A phenylalanine in a glycine-rich loop sat at the heart of the site on this target, a glutaredoxin domain-containing protein from Pseudomonadota. The binder was a helical minibinder of 75 residues. Every structure here was computed and every effect came from comparing predictions, so nothing was measured.

Target sequence: MRVALALLLGLSSMGLTAQDFFASPQTDTPIVADDPVPAAFRERLHEPKVVLFSASWCDYCKLVQRQLDAANIAYLNLDIETDPLGKELRPLFPGGDFVPVTIIGDGVIYGADPNRIIALARQ

Starting binder: MSEEKREELFKEFFKMLKKRPKPNISEKDARFLFRLMLKAIEEGNPELFLSPQFPKNDKGYEEEFKKIAEKVLSQ

This is the structural model for those sequences.
């Protein structure tokens, strides 16, 4: 009796089943990409496709690095405090000294979203 | 969430960022980061924005981020 009603409400509420969750792309555009990657950035750095802005004290940057390495994704790591190129290029993107920030072709991802980064890198 | 409530939460967020021992973020950049946090919450992935790192990472700072994110979620 209440089980039958709960099953009906559960099916409606369970529209977010595991299959719906995986079928809904979590690999859409970067969270932040209202603005394109500045032309100045790609004029300065033509390659590689994937560039990671990082800092030595940034544990989430290390997580992104490990996931990129495990996925065999080629990337350039630019430390925003110690790498002259990192110091030069990080200000082209908003957010101050926030890291990690990952550039993938023409996309930008802020924060540690390795699955989305890897998905975009493989496009 | 109303624009008035959003501005109140932003002010709390910016005040938290300014408490850092060596503040290095402009209001413009803070508004950008706040917009990122709101977008991550809307996409059902607020934990991604709890990953931001600044020159000094400590548990007290992370807990302040969580409190603000929870207030946004309760709206």

That phenylalanine was the target's Phe98, and the binder's Leu33, Pro52 and Phe54 gathered around it. On one side, the binder's second helix laid Phe32 and Leu36 against the target's Tyr110. On the other, a binder loop brought Gln53 to the target's Trp57, Cys58 and Tyr60. This design served as the current lead when the trials began.

Trial 1 swapped in L48F and E64F, and the binder ended up with about the same predicted binding. In helix 3, Leu48 had only grazed the target's Ala112, whereas the phenylalanine rested on both Ala112 and Asp113. Position 64 made no lasting contact either way. The pose shifted, giving the binder's Lys22 a salt bridge to the target's Asp97 but costing Gln53 its backbone hydrogen bond with the target's Val99. Gains and losses may have cancelled, and neither mutation was kept.

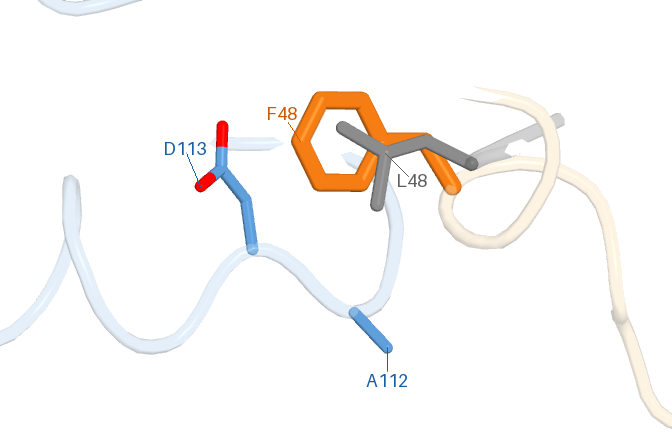
L48F beside target Ala112 and Asp113, with the old binder laid onto the new pose, the old side chain gray, the new one orange and target residues blue. Each close-up shows one of several predicted models, with close polar atoms joined by dashes; some don't hold up in repeat predictions, and the text doesn't count them.

With S51T in place, in trial 2, the binder was predicted to hold the target about as well as before. Ser51, in helix 3, had leaned on the target's Tyr60. Threonine, larger by a methyl group, met the target's Gly111 and Ala112 instead as the binder shifted. The exchange brought no clear benefit, and serine stayed.

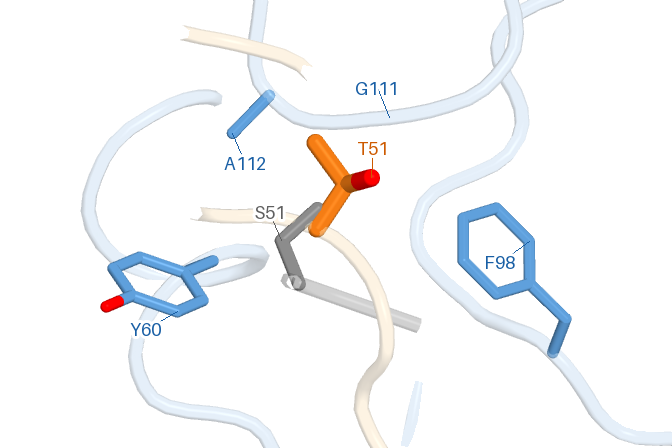
S51T with target Tyr60, Phe98, Gly111 and Ala112.

Swapping in F32M, F49L and S51I in trial 3 left a far weaker predicted binder. Phe32 had covered the target's Pro94, Gly95 and Tyr110, Phe49 had brushed its Phe98, and Ser51 had touched its Tyr60. The variant could not be placed reliably, so there were no new contacts to help divide the blame.

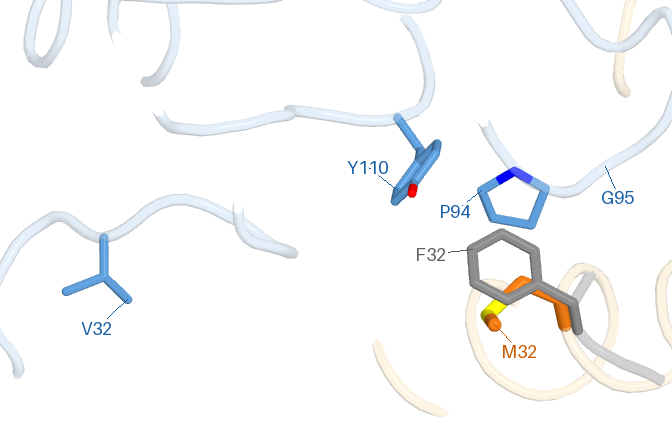
F32M with target Val32, Pro94, Gly95 and Tyr110.

Given P52L, in trial 4, binding was expected to improve. The proline in this binder loop had touched only the target's Phe98, while leucine also reached Tyr110 and Gly111. The longer hydrophobic side chain probably filled the space between the two aromatic rings better. Nearby, the binder's Leu48 and Ser51 gained contacts with the target's Gly111 and Ala112 respectively, and Gln53 gained a hydrogen bond to the target backbone at Tyr60. This variant became the current lead.

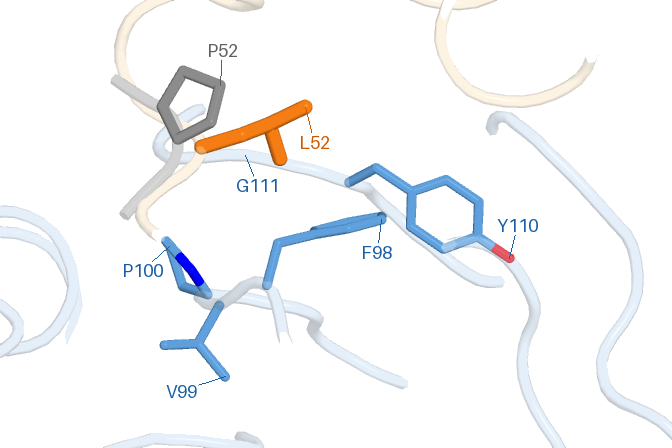
P52L with target Phe98, Val99, Pro100, Tyr110 and Gly111.

Trial 5 introduced E47D and L52Y, and the binder came out weaker in the prediction. Position 47 had no steady contact before or after. Tyrosine met the same target residues as leucine, but the binder's Leu48 came off the target's Ala112. A rigid, bulkier ring may have fitted less comfortably, although an effect of E47D on helix 3 could not be excluded. Both were dropped.

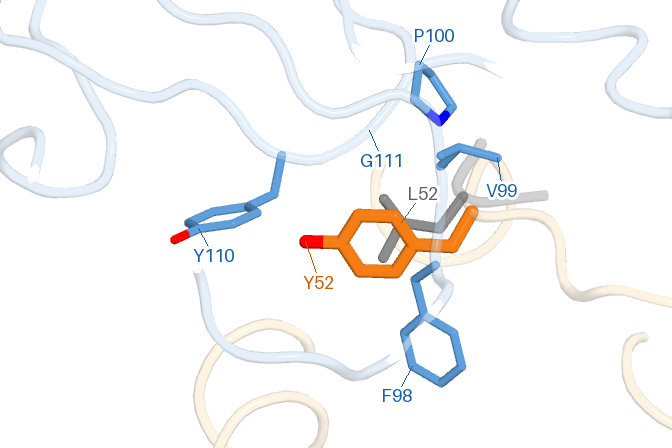
L52Y with target Phe98, Tyr110 and Gly111, the old binder laid onto the new pose.

Carrying F32L and F54I, the binder of trial 6 was modelled as binding worse than the current lead. Leu32 still touched the target's Pro94 and Tyr110, and Ile54 its Phe98, but the pose moved and the binder's Leu48 lost the target's Ala112. Branched side chains perhaps matched these surfaces less well than flat rings, though the trial did not separate the two mutations.

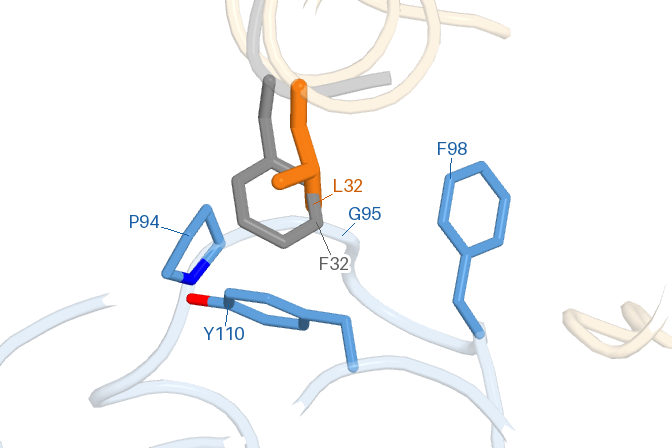
F32L with target Pro94, Gly95, Phe98 and Tyr110, the old binder laid onto the new pose.

Introducing P21V, K39R and A40Q in trial 7 made for a stronger predicted binder. In helix 2, Lys39 had formed a salt bridge with the target's Asp34. Arginine, whose guanidinium group can serve several partners, paired with Asp35 and hydrogen-bonded to the backbone of Asp34. Gln40 just reached the target's Tyr110, and position 21 in helix 1 remained without a steady partner. As the pose adjusted, the binder's Phe32 regained the target's Gly95, lost in trial 4, and Leu52 let go of the target's Gly111. Arginine offered the most visible explanation but was never tested alone, and all three mutations passed into the current lead.

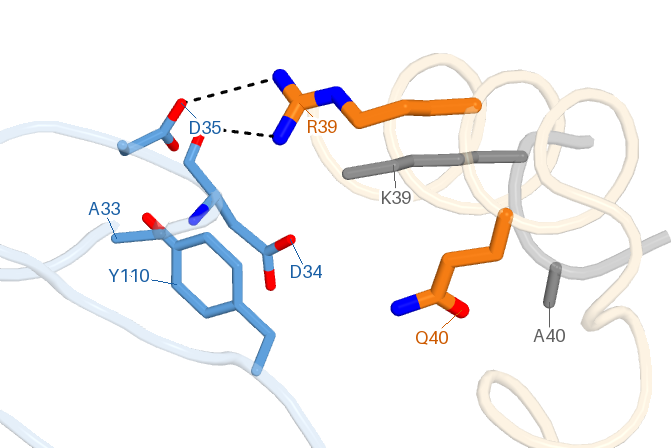
K39R and A40Q with target Ala33, Asp34, Asp35 and Tyr110.

Given F32Y, L52A and Q53Y, in trial 8, the expected binding was greatly diminished, and no dependable pose emerged. Gln53 had hydrogen-bonded to the target backbone at Asp59, Tyr60 and Val99, while Phe32 and Leu52 had both rested on the target's Phe98 and Tyr110. Adding a hydroxyl, trimming a leucine and replacing a slender amide with a ring probably disturbed too much at once.

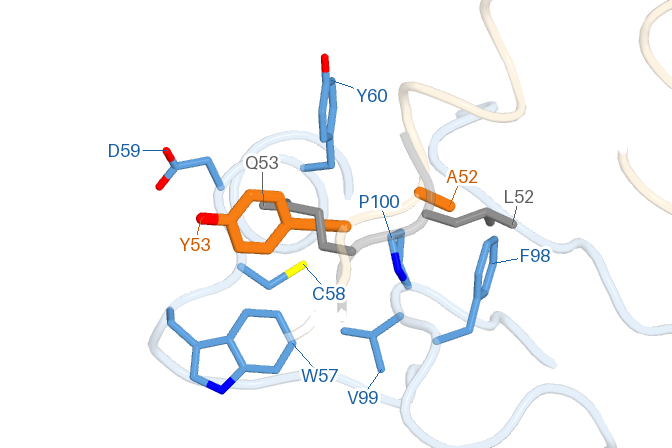
Q53Y and L52A with target Trp57, Cys58, Asp59, Tyr60, Phe98 and Val99.

Trial 9 swapped in S51L, and the binder ended up with weaker computed binding. Like serine, leucine touched the target's Tyr60 and Ala112, and it hydrogen-bonded to Ala112 backbone to backbone. The binder's Leu48, however, lost the target's Gly111 and Ala112. The extra bulk seemed to have lifted the neighbouring turn of helix 3 away, and serine was retained.

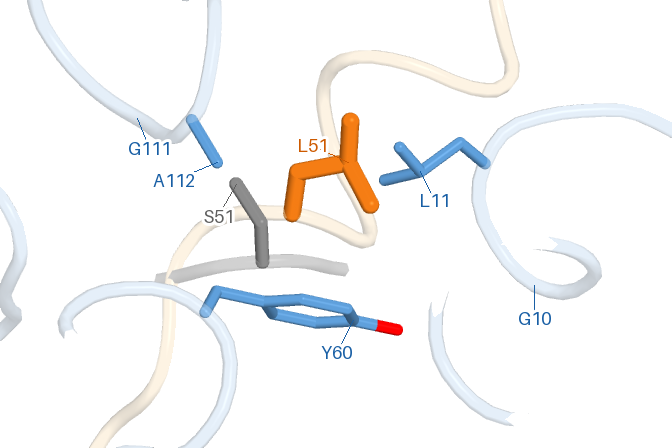
S51L with target Tyr60, Gly111 and Ala112.

With D29W in place, in trial 10, the binder was predicted to bind worse. Asp29, in helix 2, had hydrogen-bonded to the target backbone at Gly95 and Gly96. Tryptophan lay against Pro94 and Gly95 but made neither bond. Glycines leave their backbone accessible to a small polar group, and added hydrophobic surface apparently could not replace that pairing.

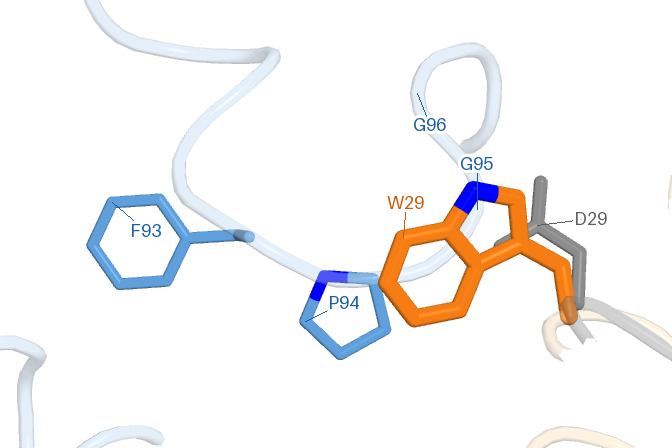
D29W with target Phe93, Pro94, Gly95 and Gly96.

Swapping in F32Q, S51D and F54Y in trial 11 left the predicted binding far weaker, with no trustworthy placement on the target. Both phenylalanines had lain against the target's Phe98, and Ser51 against its Tyr60 and Ala112. All three replacements were more polar and would presumably have cost more to bury, but their separate shares were unknown.

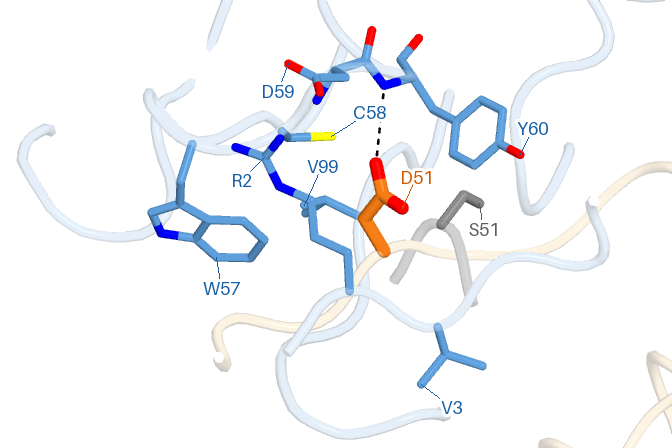
S51D with target Trp57, Cys58, Asp59, Tyr60 and Val99.

Given L73H, in trial 12, binding was expected to be essentially unaltered. Leu73, in helix 4, had made only glancing contact with the target's Arg2, and histidine made none that lasted. So peripheral a position probably had little to give or lose, and the mutation was not kept.

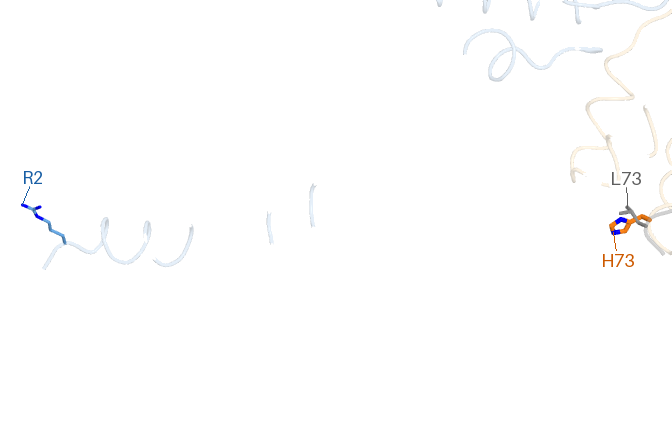
L73H with target Arg2.

Trial 13 introduced F32V, and the binder came out far weaker in the prediction. The phenylalanine had spanned the target's Pro94, Gly95, Phe98 and Tyr110. Valine kept the first two but fell short of both aromatic rings. Because this mutation came alone, the loss belonged to position 32, most likely through the missing ring contacts.

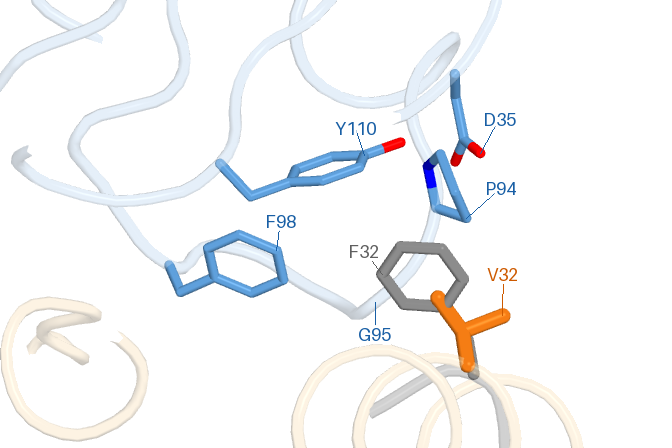
F32V with target Pro94, Gly95, Phe98 and Tyr110.

Carrying S51T and N57Q, the binder of trial 14 was modelled as binding better, and it became the current lead. Threonine kept serine's contacts with the target's Tyr60 and Ala112, including the hydrogen bond to the Ala112 backbone. Binder position 57, in the loop, had no steady partner in either form. The contacts did not explain the gain, and since S51T had been neutral in the starting design, either its new surroundings or N57Q could have mattered.

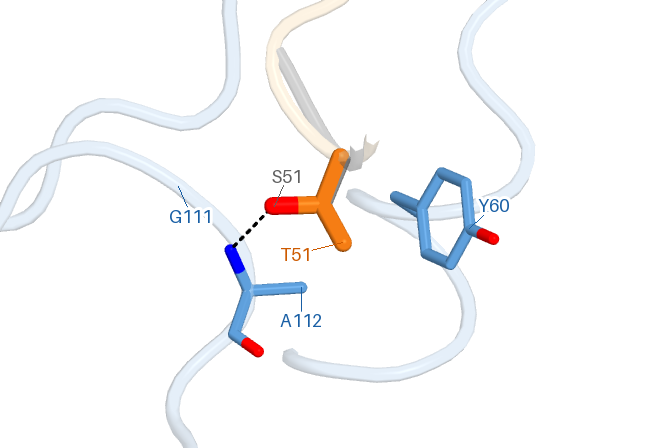
S51T with target Tyr60, Gly111 and Ala112.

Introducing F32R, F54S and P55F in trial 15 made for a far weaker predicted binder, whose position on the target was uncertain. The mutations removed two rings from around the target's Phe98, along with the proline that had rested on its Trp57 and Asp97. A charge in a hydrophobic patch, lost packing and a looser loop were all possible causes.

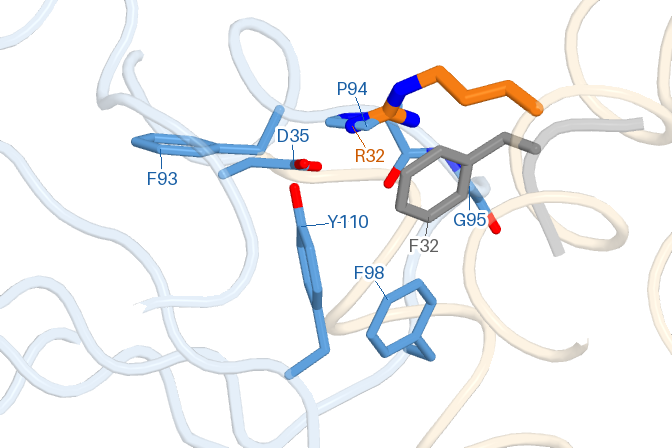
F32R with target Pro94, Gly95, Phe98 and Tyr110, the variant laid onto the earlier design's pose.

Given K22R and T51W, in trial 16, the expected binding was diminished. Arg22 formed a salt bridge with the target's Asp97, which lysine had scarcely reached. Trp51 stayed on the target's Tyr60 and Ala112, and the binder's Gln53 picked up the target's Trp57. Yet the binder's Leu48 lost the target's Gly111 and Ala112, just as with S51L. The repetition suggested that bulk at position 51 cost more than the new contacts returned.

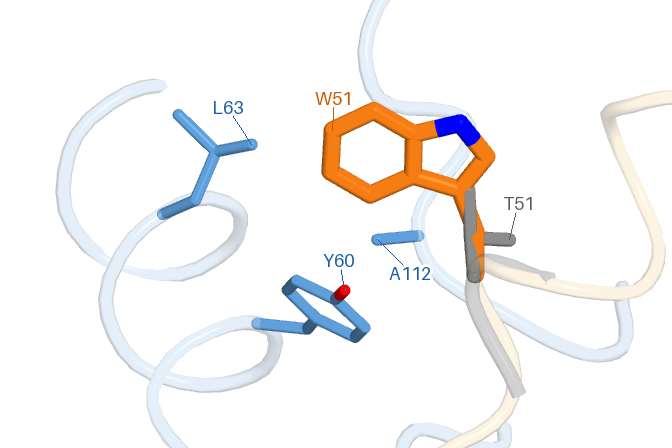
T51W with target Tyr60, Leu63 and Ala112, the old binder laid onto the new pose.

Trial 17 swapped in F32L alone, and the binder ended up with far weaker computed binding. Leucine held on to the target's Pro94 but gave up Gly95, Phe98 and Tyr110. The pose shifted, Asp29 lost its hydrogen bond to the target's Gly96, and Leu48 left the target's Gly111. Hydrophobicity alone was evidently insufficient here, and the ring may have helped seat the whole binder.

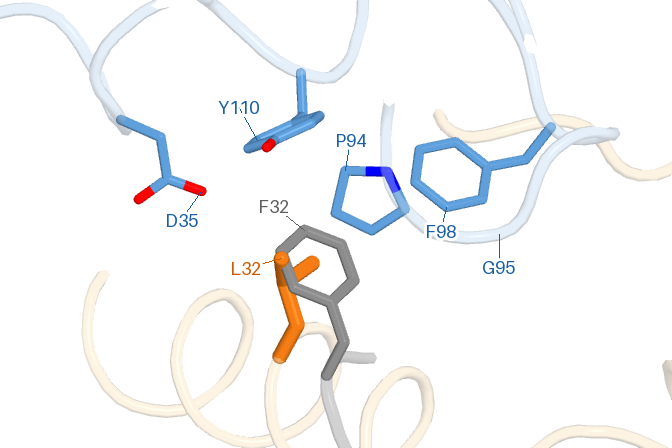
F32L with target Asp35, Pro94, Gly95, Phe98 and Tyr110.

With Q53E in place, in trial 18, the binder was predicted to bind about as well as the current lead. Glutamate, nearly the same shape as glutamine, preserved the hydrogen bonds to the target backbone at Asp59, Tyr60 and Val99 and added a contact with Trp57. The binder's Lys22 also gained a salt bridge with the target's Asp97. Shape seemed to matter more than charge at this position, and glutamine stayed.

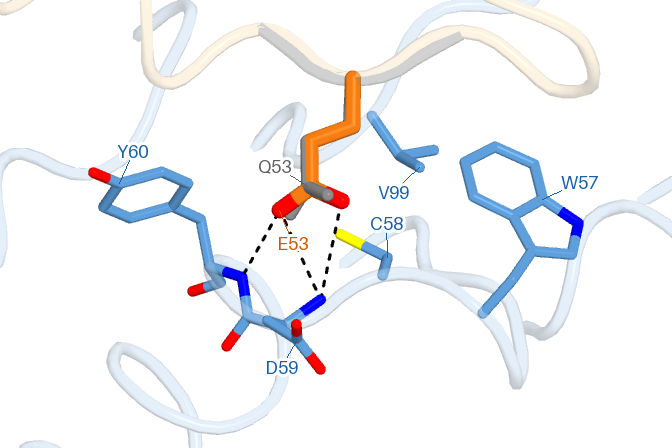
Q53E with target Trp57, Cys58, Asp59, Tyr60 and Val99, the old binder laid onto the new pose.

The best design overall was that of trial 14, carrying P21V, K39R, A40Q, S51T, P52L and N57Q. Its interface was modelled with confidence, and its predicted binding was far better than that of the starting design.

Final binder: MSEEKREELFKEFFKMLKKRVKPNISEKDARFLFRLMLRQIEEGNPELFLTLQFPKQDKGYEEEFKKIAEKVLSQ

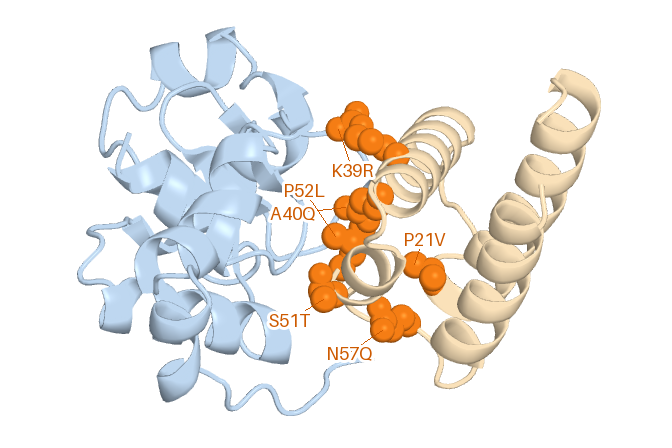
The whole final complex, with the target pale blue, the binder pale orange and the side chains that differ from the start as orange spheres.

The predictions favored a binder that enclosed the target's Phe98 and Tyr110 in hydrophobic side chains. Phenylalanine at binder position 32 had the strongest support, since every variant that replaced it fared worse. Leucine suited position 52 better than proline. The binder's Leu33, Leu36, Phe54 and Pro55 completed the packing, though none was changed on its own.

Around that core, the predictions favored polar groups that met the target's backbone: aspartate at binder position 29 for Gly95 and Gly96, glutamine or glutamate at 53 for Asp59 and Tyr60, and a small threonine or serine at 51 for Ala112. Arginine at 39, facing the target's Asp34 and Asp35, was part of a favorable combination. The changes to avoid were smaller aliphatic residues at 32, tryptophan at 29, probably tyrosine at 52, and large side chains at 51, which appeared to pull the binder's Leu48 off the target.